# Editing a nanobody against a Serratia DUF1493 family protein

The starting design is a 119-residue nanobody (VHH) modelled against a DUF1493 family protein from Serratia. It lies across several target helices and their adjoining loops, using its framework as well as its three complementarity-determining regions (CDRs).

Target sequence: MDDIDNAVFKLIQEHSPYGDKRPITKETDFRSDLRMIWEDVNDMMGEYFEKFHIEPGEYELVTYFPKQQPLRPILHLFGVAKAEPPPKLTAGMLVESAKAGRWLY

Starting nanobody: QVQLQESGGGLVQSGGSLRLSCAASRNIYIIKSWGWYRQAPGNQRELVASISSDGTKLYVDSVKGRFTISRDIAENTVYLQMNSLNPEDTAVYYCKGSLRIGGKLEFYWGKGTQVTVSS

Predicted structure:
């Protein structure tokens, strides 16, 4: 694991509610594995872009952490809408974008 | 606007050394955060080394121990010392500077300098 991997994982651990008690891997998903909420991820991503000098491009946190849709369960019941689950935001995505110097996703 | 200019590229034998420099034009902003990237033909541009505003240095594994990033804040300049070069280091090398202006990250790229390592 190179210096970039380790530095990104360290930043993630500094924002993780689990600290160093849960190791970070490239497959670590911030929502499901670390149970992070929108505000925590937003703060972490801001520090990430600055620390690693990453051009954010078209990055938007809402892509990965969409706002609550309280009618979605009702719409599914009536067959009106099938919502795709939001894409995962993972530590591996952060590592690869840091190596590129720009957001890849 | 800020313009970055690389120098020090060229042709070198395998096992040789080169020192790249990148200077920002005179301006009101001092760049403390820098990166070096490289792009070989047919490949995506990739990070080689970076130095953060606090002076923390990062290297990719393929260059760690061989390359050293450093900066001169007073001269608004970043350097890359490249030792023990091999043909896989052949690429166009770009410097990148960044700083926060009014709460927004600003990024500046150099035009690139060719490094060619012959076997």
């Amino acid at each position: 694991m190179d210096d970039i991997d380790n530095a990104v994982f360290k930043l993630i651990q500094e924002h993780s509610p689990y600290g160093d008690k849960r190791p970070i891997t490239k497959e670590t998903d911030f929502r499901s594995d670390l149970r992070m909420i929108w505000e925590d991820v937003n703060d972490m991503m801001g520090e990430y872009f600055e620390k690693f000098h990453i051009e954010p491009g078209e990055y938007e946190l809402v892509t990965y952490f969409p706002k609550q849709q309280p009618l979605r369960p009702i719409l599914h019941l009536f067959g009106v809408a099938k919502a795709e689950p939001p894409p995962k935001l993972t530590a591996g995505m952060l590592v690869e974008s840091a190596k590129a110097g720009r957001w890849l996703y | 606007q800020v313009q970055l200019q690389e120098s020090g590229g060229g042709l070198v034998q395998s096992g040789g050394s080169l020192r790249l420099s990148c200077a920002a034009s005179r301006n009101i902003y001092i760049i403390k955060s820098w990166g070096w990237y490289r792009q070989a033909p047919g490949n995506q541009r990739e990070l080689v080394a970076s130095i953060s505003s606090d002076g923390t240095k990062l290297y990719v594994d393929s260059v760690k121990g061989r390359f050293t990033i450093s900066r001169d804040i007073a001269e608004n300049t970043v350097y890359l010392q490249m030792n023990s070069l091999n043909p896989e280091d052949t690429a166009v090398y770009y410097c990148k500077g960044s700083l926060r202006i009014g709460g927004k990250l600003e990024f500046y790229w150099g035009k690139g300098t060719q490094v060619t390592v012959s076997s």

All structures and effects described here come from computation, not from laboratory measurement. Residues are numbered sequentially along each chain, without an antibody numbering scheme.

In the binder's CDR3, Phe107 lies along the target loop from His53 to Pro56, Leu105 covers target Phe49 and Glu50, and Lys96 and Arg100 form salt bridges with target Glu55 and Glu50, respectively. Ser33 of CDR1 rests against target His53, while Leu58 of CDR2 meets target Asp3, Ala7 and Phe52. From the framework, Leu47 contacts target Ile4 and Lys99, and Lys64 pairs with target Asp3.

Each variant is made from the parent sequence, meaning the best nanobody design up to that point.

## Ser52Thr

Ser52Thr, in CDR2, greatly improves predicted binding. The serine makes a hydrogen bond to the backbone of target Lys51, whereas the threonine nestles against target Lys51 and Phe52. Binder Tyr59 also gains a backbone hydrogen bond to target Asp3. Threonine adds a methyl group while retaining a hydroxyl, and the extra carbon probably fills space at the end of the target helix. This variant becomes the parent sequence.

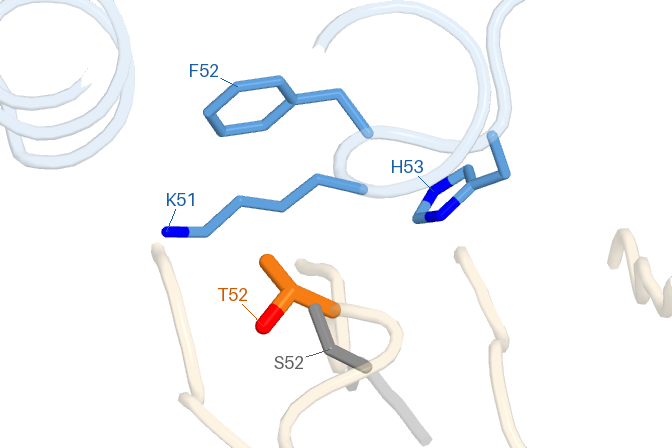
Ser52Thr beside target Lys51, Phe52 and His53, with the old side chain in gray, the new one in orange and target residues in blue. Only one of the repeated predictions is pictured each time, with dashes for its possible hydrogen bonds; the text follows the consensus of the predictions, so the two can differ.

## Phe107Leu

The CDR3 edit Phe107Leu comes out behind in the prediction. Leucine still reaches target His53 and Glu55 but gives up the ring's contacts with Ile54 and Pro56. Binder Ser33 and Ser98 gain hydrogen bonds to the backbone of target Glu50, while framework Leu47 loses its backbone bond to target Lys99. In this background, the gains apparently fail to offset the losses. The parent sequence keeps Phe107.

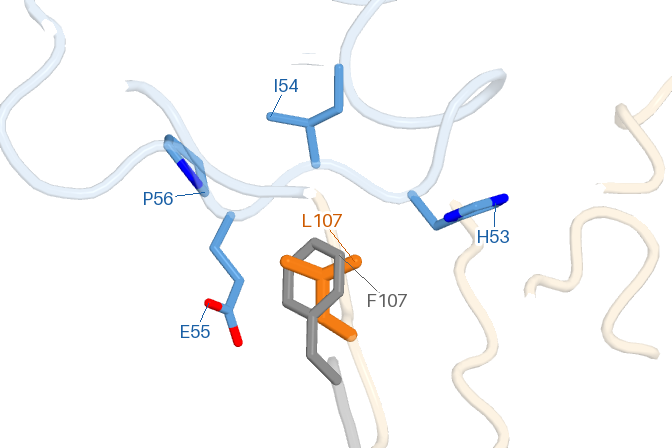
Phe107Leu against target His53, Ile54, Glu55 and Pro56.

## Thr52Asn

Thr52Asn is predicted to destabilize the complex. Asparagine forms a hydrogen bond to target His53, as does binder Ser98, but threonine's close fit against target Lys51 and Phe52 is lost. Since serine and asparagine both make hydrogen bonds and both trail threonine, shape seems to matter more here than a polar contact. Thr52 stays.

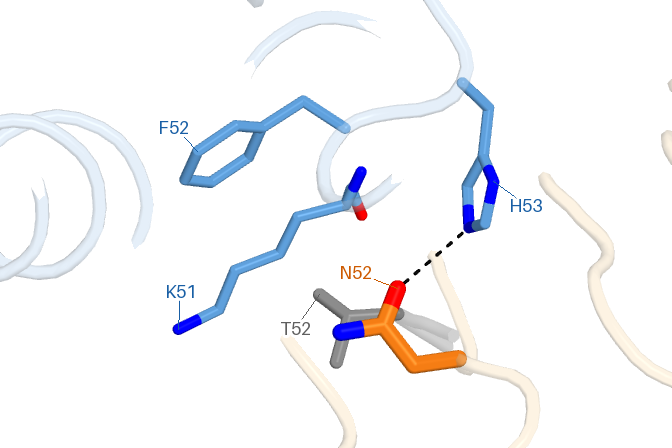
Thr52Asn near target Lys51, Phe52 and His53.

## Phe107Gln

With Phe107Gln, predicted binding is sharply reduced, and the edit is dropped. The variant cannot be placed reliably on the target, so its contacts are unknown. A flexible, polar amide is plausibly a poor substitute for the nonpolar surface that covers target His53 through Pro56.

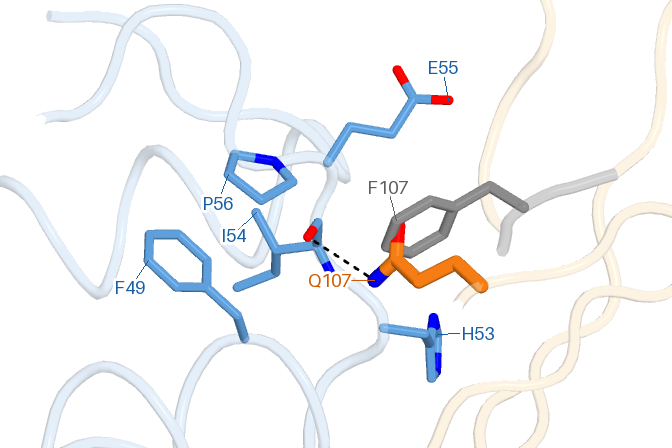
Phe107Gln with target Phe49 and the loop from His53 to Pro56.

## Ser50Asn and Lys96Ile

Together, Ser50Asn in CDR2 and Lys96Ile in CDR3 are predicted to be strongly deleterious. Binder Asn50 forms a hydrogen bond to target His53, which the serine only grazes. Binder Ile96 touches the same histidine but cannot reproduce lysine's salt bridge to target Glu55 or its hydrogen bonds to the backbone of target His53 and Gly101. Losing that network is the likely cost, although the two edits are not tested separately. Neither is kept.

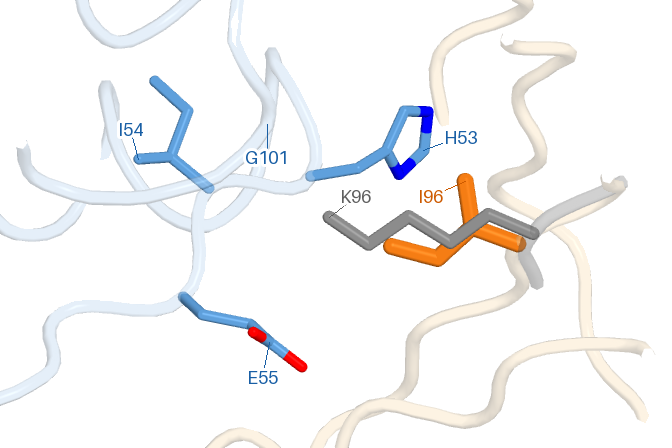
Lys96Ile among target His53, Ile54, Glu55 and Gly101.

## Gly35His

Gly35His, in CDR1, falls far behind the parent sequence in the prediction and is discarded. The glycine sits just within reach of target His53, and the variant yields no dependable binding geometry. An imidazole ring may simply be too large for the space available.

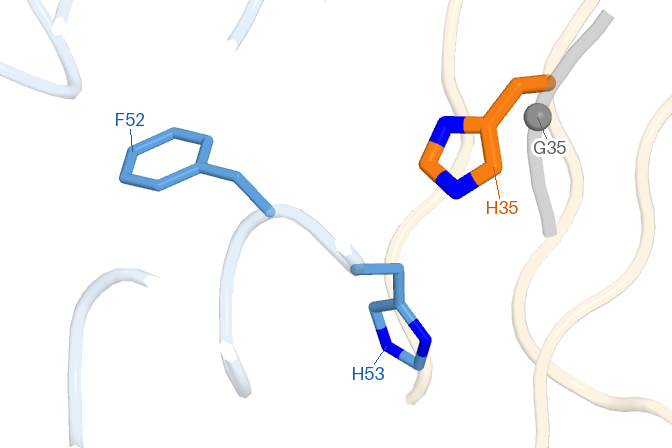
Gly35His next to target Phe52 and His53.

## Gly35Ser

Predicted binding is reduced by Gly35Ser, though less severely than by histidine. Serine, like glycine, makes only marginal contact with target His53, and binder Ser33 now leans against that residue. These contacts do not explain the decline, but a hydroxyl enclosed without a good partner could be unfavorable. The parent sequence stands.

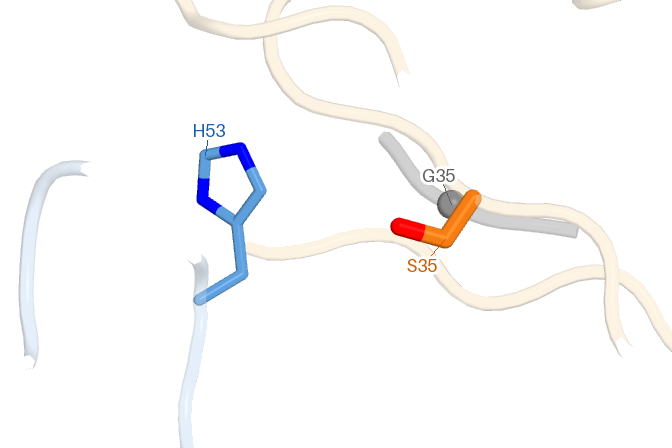
Gly35Ser beside target His53.

## Gly35Ala

Gly35Ala is predicted to be about neutral. Alanine also only brushes target His53. Taken together, the edits at binder position 35 suggest room for a methyl group, with a penalty for larger or more polar groups. As alanine offers no clear advantage, glycine is retained.

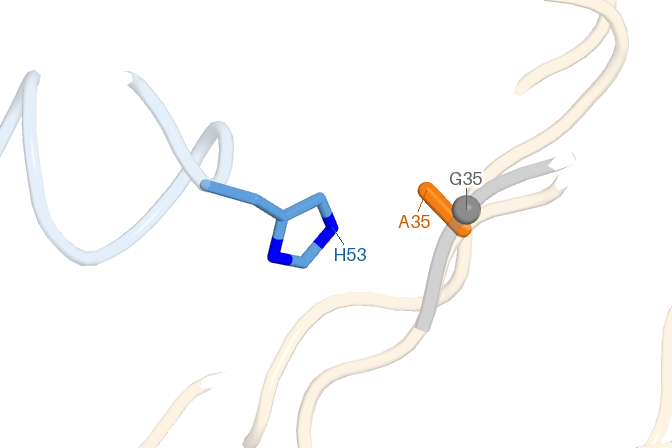
Gly35Ala beside target His53.

## Ser33Ala and Asp54Gly

Combining Ser33Ala in CDR1 with Asp54Gly in CDR2 is predicted to destabilize the complex severely. In the parent sequence, Ser33 now makes a hydrogen bond to target His53, and Asp54 forms a salt bridge with target Lys51. The edits remove both functional groups, and no trustworthy arrangement of the complex emerges. Either loss, or added flexibility from glycine, could be responsible. The pair is set aside.

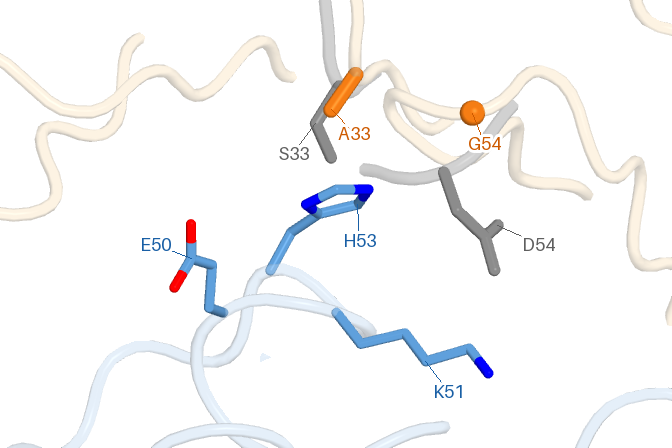
Ser33Ala and Asp54Gly with target Glu50, Lys51 and His53.

## Ser33Asp

Ser33Asp reduces predicted binding and is not adopted. Aspartate touches target His53 without making serine's hydrogen bond. New contacts appear at the target's N terminus, but binder Thr52 and Leu58 lose their close fit with target Lys51 and Phe52, respectively. A carboxylate near target Glu50 may be repelled enough to shift the interface.

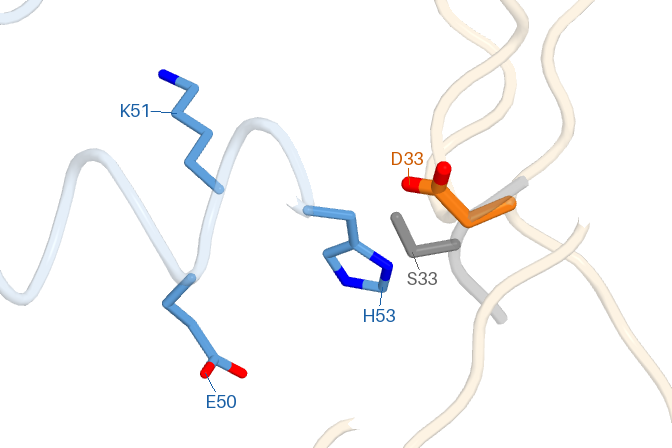
Ser33Asp near target Glu50, Lys51 and His53.

## Ser33Arg and Leu105Ile

The variant carrying Ser33Arg and Leu105Ile comes out far behind in the prediction. Arginine trades serine's hydrogen bond to target His53 for simple contact and adds a salt bridge to target Glu50. In CDR3, isoleucine keeps leucine's contact with target Glu50 but loses Phe49, and binder Lys96 loses its salt bridge to target Glu55. The blame cannot be divided between the edits, but a new ion pair clearly does not ensure a better prediction. Both are dropped.

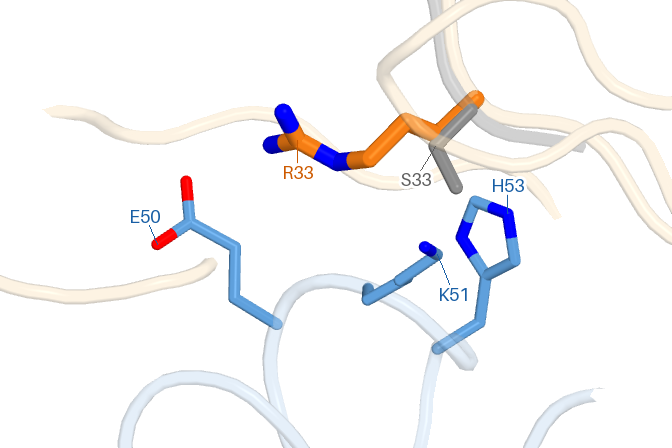
Ser33Arg near target Glu50, Lys51 and His53.

## Lys57Ile and Ser98Gly

Lys57Ile in CDR2, paired with Ser98Gly in CDR3, is predicted to be deleterious. Before and after editing, binder position 57 only skims target Asp3, and position 98 only skims target His53. Binder Ser33 gains some contact with that histidine, so the contacts offer no clear explanation. Neither edit is carried forward.

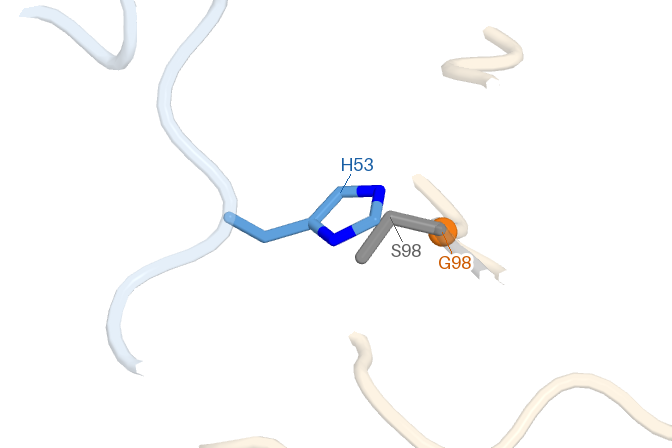
Ser98Gly next to target His53.

## Phe107Tyr

Predicted binding drops steeply with Phe107Tyr. Tyrosine preserves the ring's contacts from target His53 through Pro56 and adds a hydrogen bond to the backbone of target Ile54, so the contacts alone do not account for the result. One possibility is that stripping water from the hydroxyl costs more than its new bond returns. The parent sequence is unchanged.

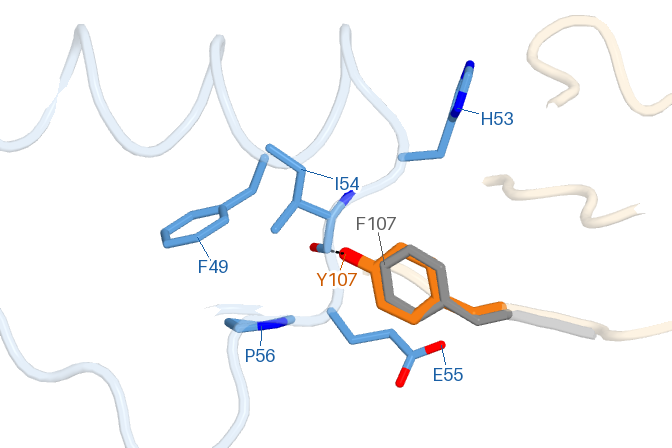
Phe107Tyr with target Phe49 and the loop from His53 to Pro56.

## Phe107Arg

Phe107Arg is predicted to be highly destabilizing and is rejected. Where phenylalanine lies along target His53 through Pro56, arginine gives no reliable model of the complex. Alongside glutamine and tyrosine, this suggests that the site tolerates polar groups poorly, even a positive charge close to target Glu55.

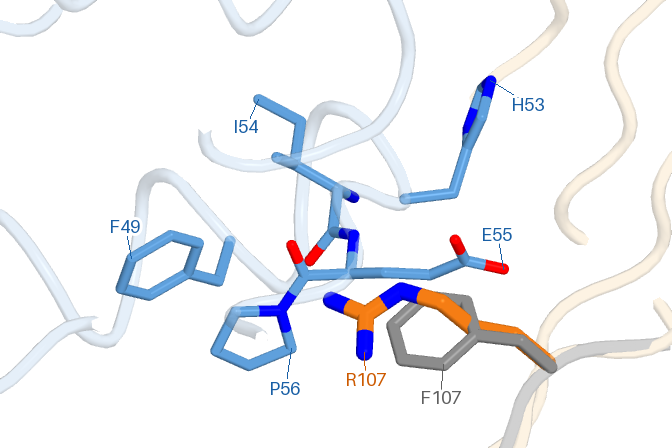
Phe107Arg, laid onto the pose of the parent sequence, with target Phe49 and His53 through Pro56.

## Leu99Gly

The CDR3 edit Leu99Gly is predicted to be beneficial. Neither leucine nor glycine makes persistent contact with the target, and the changes appear elsewhere: binder Ser33 and Tyr37 close against target His53, and binder Arg100 settles against target Glu50. The effect is probably indirect, with lower bulk or greater backbone freedom letting neighboring residues seat better. Gly99 joins Thr52 in the parent sequence.

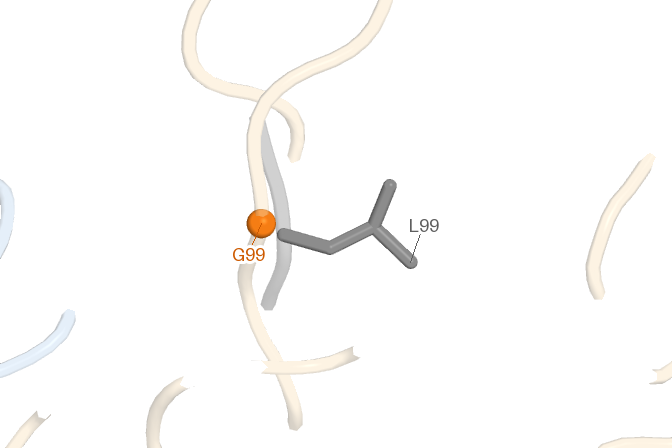
Leu99Gly, with no target residue near enough to be drawn.

## Ser98Arg and Phe107Tyr

When Ser98Arg accompanies Phe107Tyr, predicted binding is greatly reduced. Binder Ser98 now rests against target His53, as does Phe107, but the variant's placement is too uncertain to assign contacts. Arginine may crowd the histidine. However, tyrosine alone carries a large predicted penalty in the earlier background, so arginine's share is unknown. Neither edit is kept.

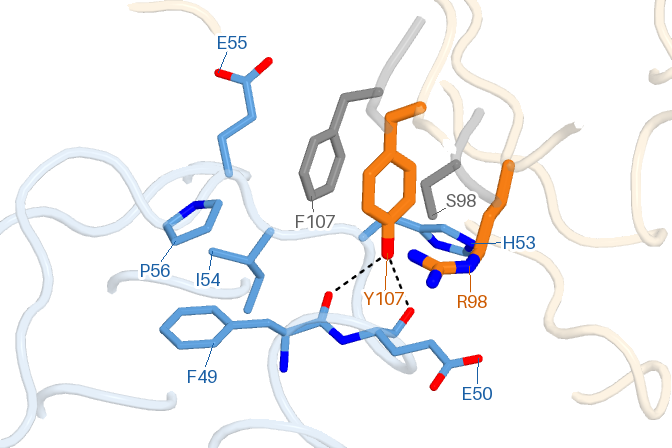
Ser98Arg and Phe107Tyr with target Phe49, Glu50 and His53 through Pro56.

## Tyr59Asp

Tyr59Asp, in CDR2, comes out behind in the prediction. The backbone hydrogen bond to target Asp3 gives way to a close approach of like charges, and binder Lys64 loses its salt bridge to the same residue. Repulsion probably outweighs a new contact between binder Leu58 and target Ile4. Tyr59 remains.

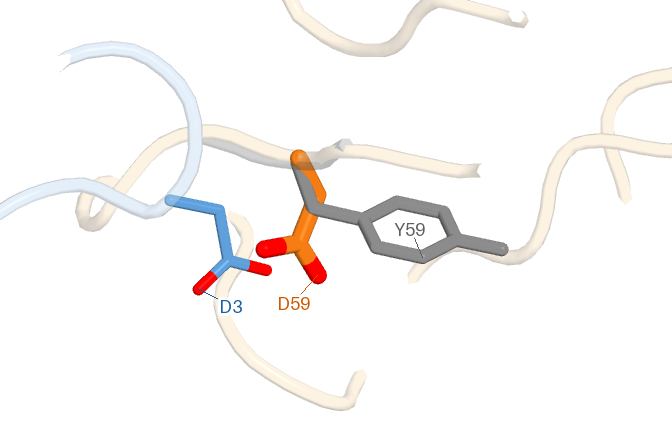
Tyr59Asp facing target Asp3.

## Thr56Glu and Phe107Leu

Thr56Glu in CDR2 and Phe107Leu in CDR3 are together predicted to stabilize the complex. Threonine has no lasting target contact, while glutamate just reaches target Ala7 and Lys10, where the lysine may offer weak attraction. Leucine again contacts target His53 and Glu55 while releasing Ile54 and Pro56. Binder Ser33 shifts from target His53 to Lys51, binder Trp34 gains a backbone hydrogen bond to target His53, and binder Ser53 loses one to target Lys51.

Phe107Leu alone is deleterious in the earlier prediction, but both Glu56 and Gly99 now accompany it. Leucine may suit the new background, or glutamate may outweigh its cost. Both edits enter the parent sequence.

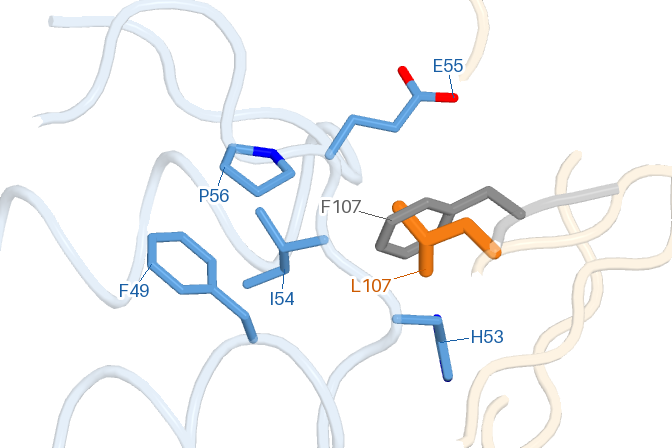
Phe107Leu with target Phe49 and the loop from His53 to Pro56.

## Ser52Thr, Thr56Glu, Leu99Gly and Phe107Leu together

The best design overall carries these four edits. Its predicted binding is greatly improved over the start, and its interface is modelled with confidence.

Final nanobody: QVQLQESGGGLVQSGGSLRLSCAASRNIYIIKSWGWYRQAPGNQRELVASITSDGEKLYVDSVKGRFTISRDIAENTVYLQMNSLNPEDTAVYYCKGSGRIGGKLELYWGKGTQVTVSS

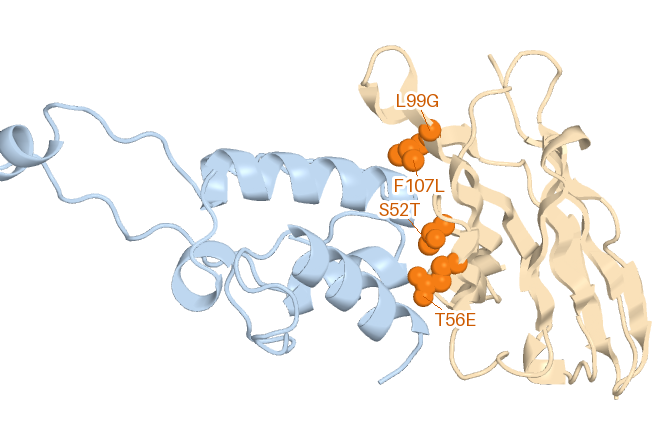
The whole final complex, with the target in pale blue, the binder in pale orange and the side chains that differ from the start as orange spheres.

## What this target wants from a binder

The predictions favor a binder that surrounds target His53 without crowding it. In the final model, binder Tyr37, Ser50 and the Trp34 backbone make hydrogen bonds to this residue. Nearby, the favored side chains are small: serine at binder positions 33 and 98, and glycine or alanine at 35.

Around this center, the favored designs match charges, pairing binder Lys96 with target Glu55, Arg100 with target Glu50, Lys64 with target Asp3 and Asp54 with target Lys51. Close packing comes from binder Leu47, Leu58 and Leu105, from threonine at 52, and from a nonpolar side chain at 107, either phenylalanine or, in the company of Glu56 and Gly99, leucine. Glycine is preferred to leucine at binder position 99, despite making no lasting contact.

The predictions argue against polar or charged groups at binder position 107, bulk at 35, and aspartate at 33 or 59, near the target's own acids. They also discourage adding a hydrogen bond or salt bridge at the expense of existing packing and charge pairs.